# Side-chain swaps in a nanobody against a pentapeptide repeat protein

The target is a pentapeptide repeat protein from cyanobacteria (Cyanophyceae), possibly a single domain of it. Its site consists mainly of loops that mix aromatic, aliphatic and acidic side chains. All structures and effects described here come from computational prediction of the binding interface, not from measurement.

Target sequence: MSETAEDALSNPTITDPAELLQRHAAGEREFMGVDLSGADLQKVNLRGAELSYAELGMADLGGADLRGVDFSYANLNGANLAQADLRGAILMGTNLQSANLSQALLENADYDDSTRFPHDFDPIAAGMKPLATDLPS

Starting nanobody, 118 residues: QVQLQESGGGLVQAGGSLRLSCAASGTVSSIRHMGWYRQAPGKERELVAGINRYGYTAYADSVKSRFTISRDNAKNTVYLQMNSLKPEDTAVYYCAAFALSPERYLYWGQGTQVTVSS

The predicted pose of the binder on its target:
């Protein structure tokens, strides 16, 4: 069993989807490092949430409103994102290996060279934008 | 505008340790994440470790338990402690900083060479 830094550093982490959703509905947006692996989050509204470093492996986010979500360095390995709205999301360093992105809306979502996509996924064809960056001289 | 200055690279024998440093200057309040990336000859650049100002971290699977990223908020500096180094860790290591405002932007350092001999 490997230890991750997220496990070693986690605050008393939100692990209950209902708690997350209640806090988001109340206007909170900072949910860094939550562990919702395997959670049922179908069709939820998490628009604008800060979910960087979150553990969301195998979570079901089908049809969710994830516009503008910051998923930087989040683990979404094997997650269901079918028909999710990810327009304008930040997917820098995000692990989307084996994720289901069928019919997801990804226009203007940002990615970088470290974003890990499912096999045969083309981020440019999906309307995603590589992060603007400086050039080494 | 953010500027990044790396230090700490060099030549080390397998099993050894190195500590990389990256000091950020400029509009450092705009930085949301900092991290280390590496690129070996003929390979794509890959994430090694990332950290934010609250101390949340992420690691590539290949370096978990061997590398530790940390930060000194007062100095706007992140560190990468690299233990149990292997020849496959040989690469140019780049510091990167992601700023959210005024626009999403990824700044890079110039890189520092790490060479691990067998």
């Amino acid at each position: 069993m490997s230890e991750t830094a997220e496990d070693a550093l986690s605050n008393p982490t939100i692990t209950d989807p209902a708690e997350l959703l209640q806090r988001h509905a109340a206007g909170e947006r900072e949910f860094m490092g939550v562990d919702l692996s395997g959670a049922d989050l179908q069709k939820v509204n998490l628009r604008g949430a800060e979910l960087s470093y979150a553990e969301l492996g195998m979570a079901d986010l089908g049809g969710a409103d994830l516009r503008g979500v910051d998923f930087s360095y989040a683990n979404l390995n094997g997650a269901n994102l079918a028909q999710a709205d990810l327009r304008g999301a930040i997917l820098m360093g995000t692990n989307l290996q084996s994720a289901n992105l069928s019919q997801a809306l990804l226009e203007n979502a940002d990615y970088d060279d470290s974003t890990r996509f499912p096999h045969d996924f083309d981020p440019i064809a999906a309307g995603m934008k590589p992060l603007a960056t400086d050039l080494p001289s | 505008q953010v500027q990044l200055q790396e230090s700490g690279g060099g030549l080390v024998q397998a099993g050894g340790s190195l500590r990389l440093s990256c000091a950020a200057s400029g509009t450092v309040s705009s930085i949301r994440h900092m991290g280390w990336y590496r690129q070996a000859p003929g390979k794509e650049r890959e994430l090694v470790a990332g950290i934010n100002r609250y101390g949340y971290t992420a690691y590539a699977d290949s370096v978990k338990s061997r590398f530790t990223i940390s930060r000194d908020n007062a100095k706007n500096t992140v560190y990468l402690q690299m233990n149990s180094l292997k020849p496959e860790d040989t690469a140019v290591y780049y510091c990167a900083a992601f700023a959210l405002s005024p626009e999403r932007y990824l700044y890079w350092g110039q890189g520092t060479q790490v060479t691990v001999s067998s």

Numbering is sequential along each chain, with no antibody scheme applied. Each trial makes swaps in the binder's best design so far, called the incumbent.

## The CDR2 and CDR3 loops

In trial 1, introducing G55R and R104Y is predicted to lower binding sharply. Binder Arg104 forms a salt bridge with target Asp110, hydrogen-bonds to the target backbone at Gly88 and Ala89, and packs against target Ile90. Uncharged tyrosine keeps only the packing. Binder Arg55 merely grazes the target, and nearby binder Asn52 and Tyr56 lose hydrogen bonds, so either swap could be responsible.

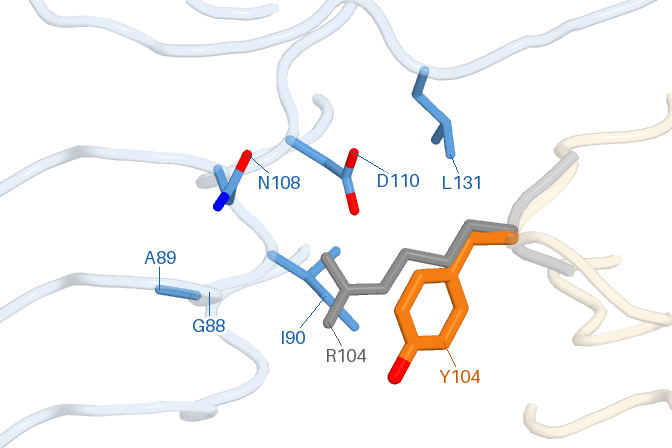
R104Y near target Gly88, Ala89, Ile90 and Asp110, with the old side chain gray, the new one orange and target residues blue. The close-ups each come from a single predicted structure, whose polar contacts are dashed; the discussion ignores those that don't recur across predictions.

Trial 2 combines Y56F, R104N, Y105M and L106E. Next to the incumbent, this variant is predicted to bind far worse. It has no reliable pose, so explanations rest on the old contacts. Phenylalanine lacks the hydroxyl with which binder Tyr56 can bond to the backbone of target Met32, and asparagine cannot replace the salt bridge to target Asp110.

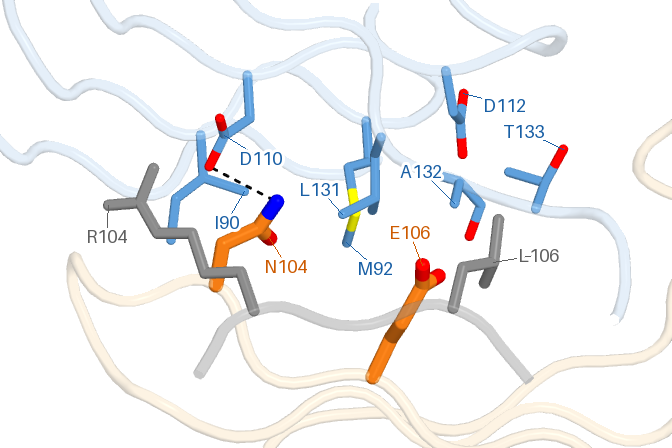
R104N and L106E near target Ile90, Asp110, Asp112 and Ala132.

The T57I, Y105L and Y107A variant of trial 3 is also built from the starting design. It is modelled as much the weaker binder, and its placement is uncertain. Of the replaced residues, only Tyr105 makes substantial contact, lying along target Ala132, Thr133 and Asp134. Losing that flat ring is a plausible cause.

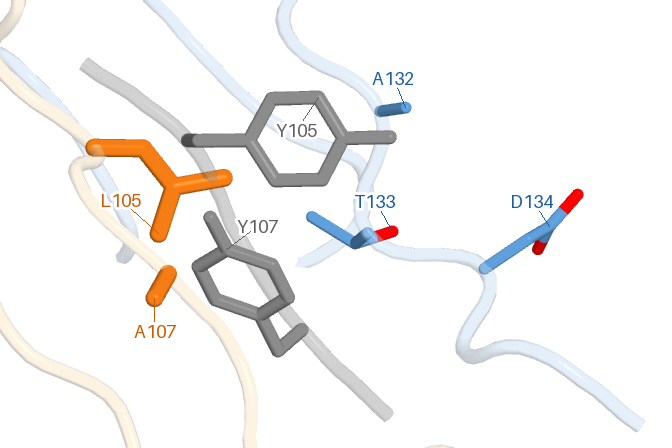
Y105L and Y107A near target Ala132, Thr133 and Asp134.

In trial 4, Y54H, A58R and Y105F are expected to strengthen the complex, and the variant becomes the incumbent. Binder Arg58 still packs against target Tyr53 and Tyr73, while its long, charged side chain adds a salt bridge to target Glu55 and a bond to the Tyr73 backbone. Binder His54 stays against target Met32 and gains a backbone hydrogen bond with target Ala8. Binder Phe105 keeps the ring packing but gives up tyrosine's hydrogen bonds. The individual contributions cannot be separated.

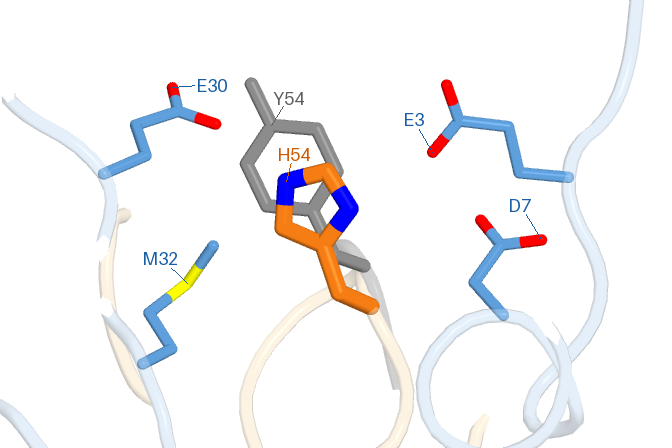
Y54H near target Asp7, Glu30 and Met32.

## The acidic patch and the aromatic contacts

Trial 5 places R32W and Y56I on the binder, and predicted affinity falls far below the incumbent's. Binder Arg32 pairs with target Glu50 and Asp70; tryptophan can hydrogen-bond to the latter but offsets neither charge. Binder Ile56 still touches target Met32 and Tyr53, but loses tyrosine's hydrogen bond and its contact with target Ala8 and Gly33.

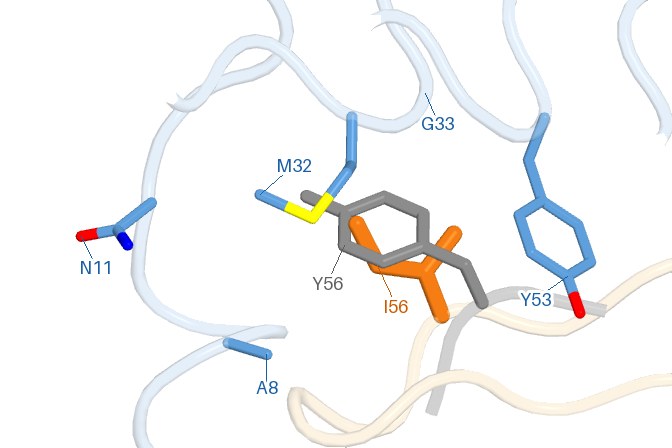
Y56I near target Ala8, Met32, Gly33 and Tyr53.

Introducing G55I, F105L and L106R in trial 6 greatly lowers predicted binding. Binder Arg106 gains a salt bridge to target Asp112, but the backbone bonds that Leu106 makes with target Ala132 through Asp134 disappear. Binder Leu105 leaves that segment for target Leu135, and binder Ile55 finds no stable partner. The new charge pair apparently does not make up for these losses.

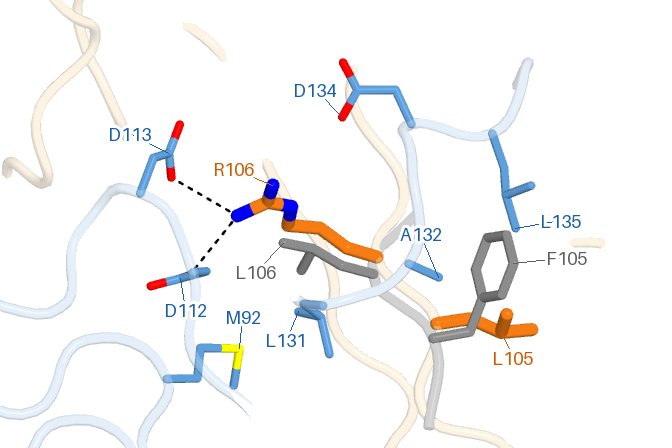
L106R and F105L near target Asp112, Ala132, Asp134 and Leu135.

Compared with the incumbent, the G55P, Y56T and R104S variant of trial 7 binds far worse in the model. No dependable pose emerges. Threonine and serine are probably too short to reproduce the contacts of binder Tyr56 and Arg104, and proline may restrict a loop where glycine allows freedom.

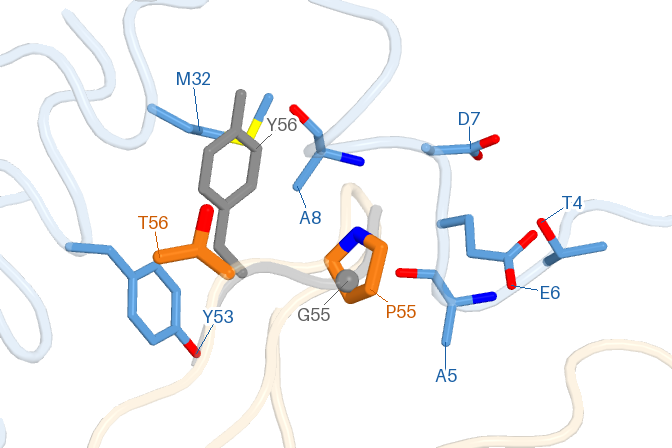
Y56T and G55P, overlaid on the earlier design's pose, near target Ala5, Ala8, Met32 and Tyr53.

Trial 8 builds Y56W and F98S into the incumbent, giving a much weaker predicted binder. Binder Trp56 retains most of tyrosine's packing but not its bond to the target Met32 backbone. Binder Phe98 covers a hydrophobic patch of target Ile90, Met92 and Leu131, of which the small, polar serine reaches only Met92.

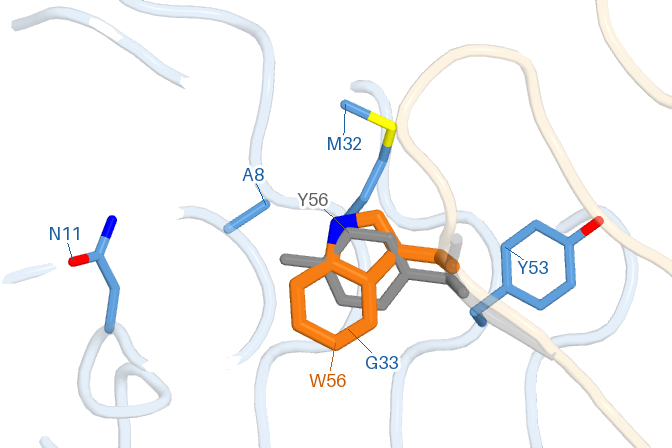
Y56W near target Ala8, Met32, Gly33 and Tyr53.

In trial 9, R32S, Y56F, F98A and F105W are expected to weaken the complex severely. The pose is unresolved, but the swaps remove the charge facing target Glu50 and Asp70, the hydroxyl near target Met32 and most of the bulk over the hydrophobic patch. The effect of the larger ring at binder position 105 is unknown.

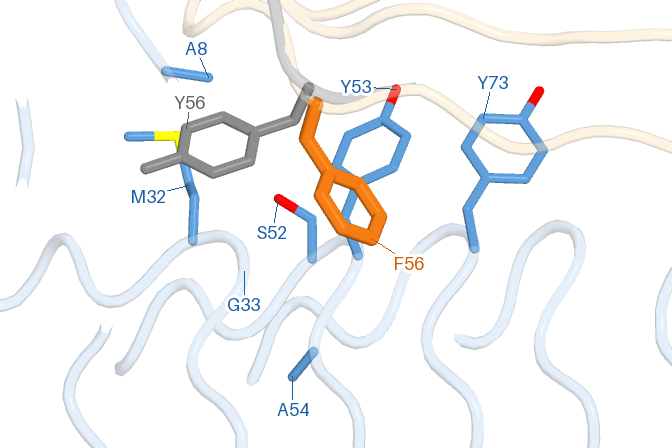
Y56F, overlaid on the earlier design's pose, near target Ala8, Met32, Gly33 and Tyr53.

With H54L, T57I and R104E on the binder in trial 10, computed affinity drops steeply. The model cannot place this variant with confidence. In the old arrangement, binder Glu104 would face target Asp110, likely turning attraction into repulsion, though the other swaps may also contribute.

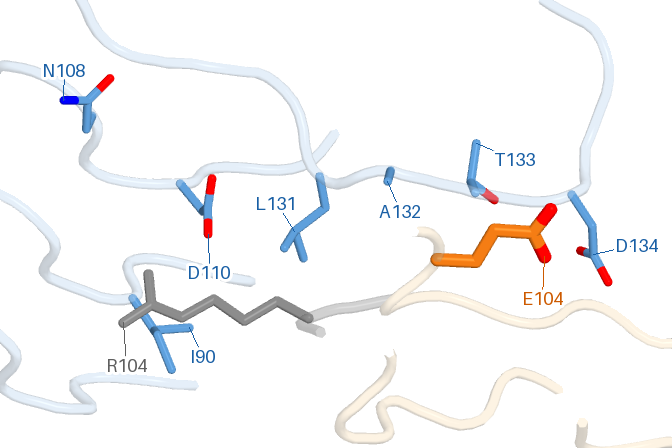
R104E, overlaid on the earlier design's pose, near target Ile90, Asn108 and Asp110.

## The rim and its neighbouring contacts

Introducing T57V and E103R in trial 11 raises predicted binding, and both swaps are carried forward. Binder Val57, like the threonine before it, only brushes target Tyr53. Binder Arg103 just reaches target Ala132, where glutamate has no lasting contact. These contacts do not explain the gain, although a more positive binder may suit the acidic surface.

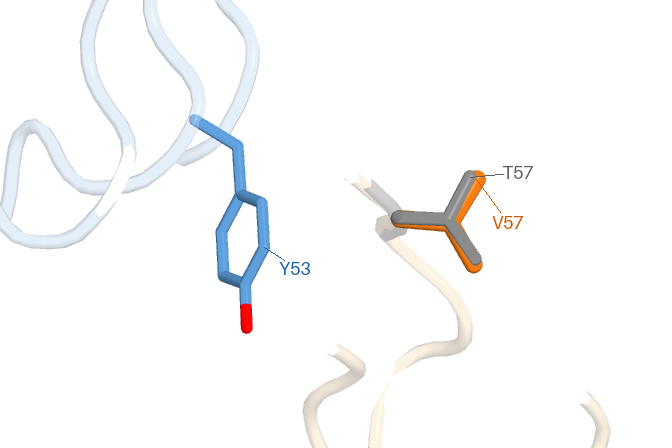
T57V beside target Tyr53.

Trial 12 restores starting residues with H54Y, V57T and F105Y. Against the incumbent, this variant is predicted to bind worse. Binder Tyr105 recovers its hydrogen bonds to the target backbone at Thr133 and Asp134, while binder Tyr54 loses the backbone bond with target Ala8. Recovering hydrogen bonds in one place does not guarantee a better interface overall.

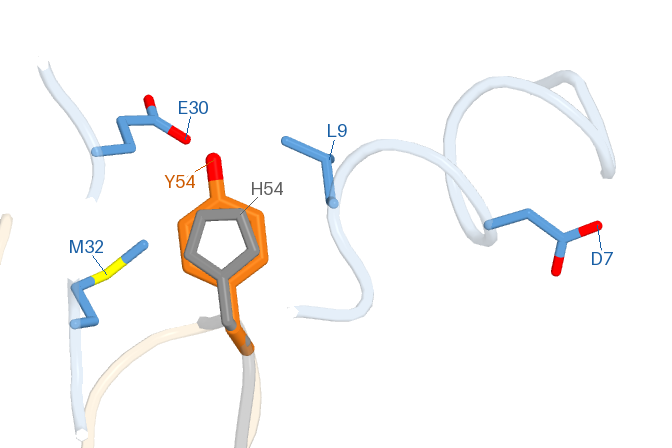
H54Y near target Asp7, Glu30 and Met32.

The R32K, M34E, F98L and L100I variant is built from the incumbent in trial 13. It is modelled as the stronger binder and takes over as incumbent. Binder Lys32 preserves the salt bridges to target Glu50 and Asp70, and binder Leu98 stays against target Met92 and Leu131, though not Ile90. Binder Glu34 and Ile100 make little or no contact, while binder Arg58 adds a bond to the target Ala54 backbone. The source of the gain is unclear, but positive charge and hydrophobic bulk are both conserved.

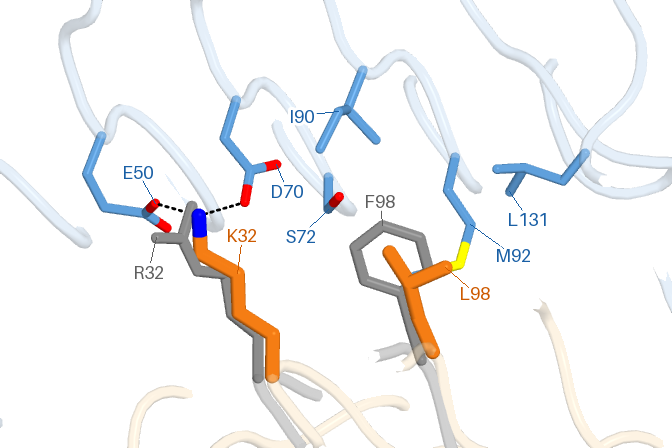
F98L and R32K near target Glu50, Asp70, Met92 and Leu131.

## Around target Tyr53, Tyr73 and the C-terminal segment

In trial 14, R58Y, F105M and L106R are expected to weaken the complex greatly. Binder Tyr58 keeps the aromatic packing and bonds to target Arg116, but loses arginine's salt bridge to target Glu55 and its bonds to the target backbone. Binder Met105 packs where phenylalanine does. Binder Arg106 gains salt bridges to target Asp112 and Asp113, yet both it and binder Trp108 lose their bonds to target Thr133.

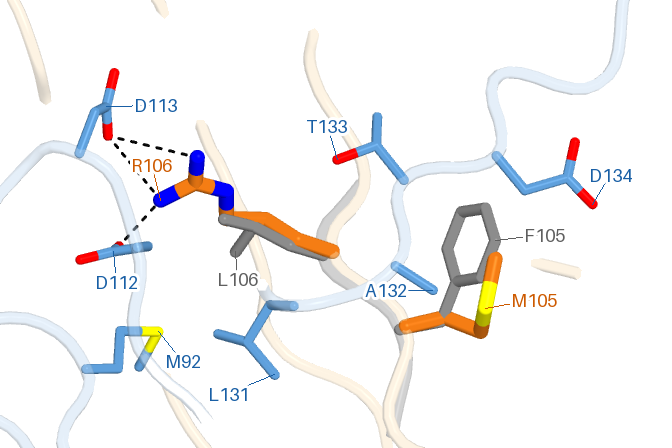
L106R and F105M near target Asp112, Asp113, Ala132, Thr133 and Asp134.

Trial 15 puts G50S and F105Y on the binder, and predicted affinity decreases relative to the incumbent. Binder Ser50 hydrogen-bonds to target Tyr53, but binder His33 and Asn52 lose their bonds to that residue, suggesting that even a small side chain crowds this spot. Binder Tyr105 again regains its bonds to the target backbone without a net benefit.

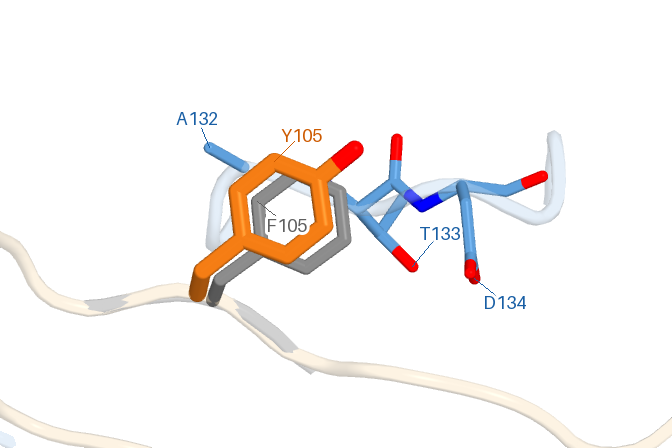
F105Y near target Ala132, Thr133 and Asp134.

Introducing G35N, G55D, R58L and Y107L in trial 16 is predicted to lower binding drastically. No trustworthy pose is available. Leucine cannot make the polar contacts of binder Arg58, and both replaced glycines lie close to the target, where side chains may not fit.

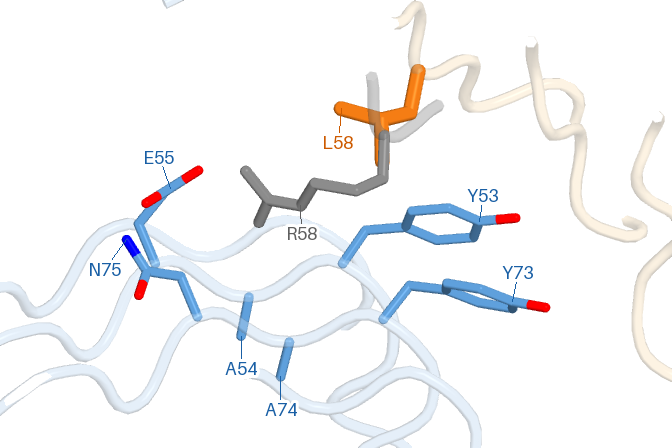
R58L near target Tyr53, Ala54, Glu55 and Tyr73.

## The complete interface

The best design comes from trial 13 and carries R32K, M34E, Y54H, T57V, A58R, F98L, L100I, E103R and Y105F. Its interface is modelled with confidence, and its predicted binding is far better than that of the starting design.

Final sequence: QVQLQESGGGLVQAGGSLRLSCAASGTVSSIKHEGWYRQAPGKERELVAGINRHGYVRYADSVKSRFTISRDNAKNTVYLQMNSLKPEDTAVYYCAALAISPRRFLYWGQGTQVTVSS

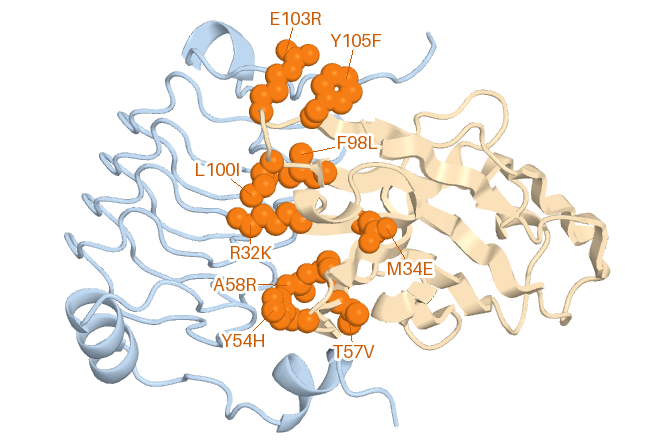
The whole final complex, with the target pale blue, the binder pale orange and side chains that differ from the start as orange spheres.

Because every trial combines swaps, the positional preferences are inferences. The predictions favor positive charges that meet the target's acids: lysine or arginine at binder position 32 for Glu50 and Asp70, arginine at 58 for Glu55, and arginine at 104 for Asp110.

They also favor binder Tyr56 and His54 against target Met32, and leucine or phenylalanine at binder position 98 over target Met92 and Leu131. Binder His33 and Asn52 hold target Tyr53, while framework Tyr37 and Leu47 meet target Tyr73. Along the target's C-terminal segment, binder Phe105 supplies packing, and binder Leu106 and Trp108 supply hydrogen bonds.

The predictions argue against replacing binder Tyr56 or Arg104, adding side chains at binder Gly50 or Gly55, using very small residues at position 98, or placing a charge at position 106. A new salt bridge or hydrogen bond is not expected to help if it comes at the cost of established contacts.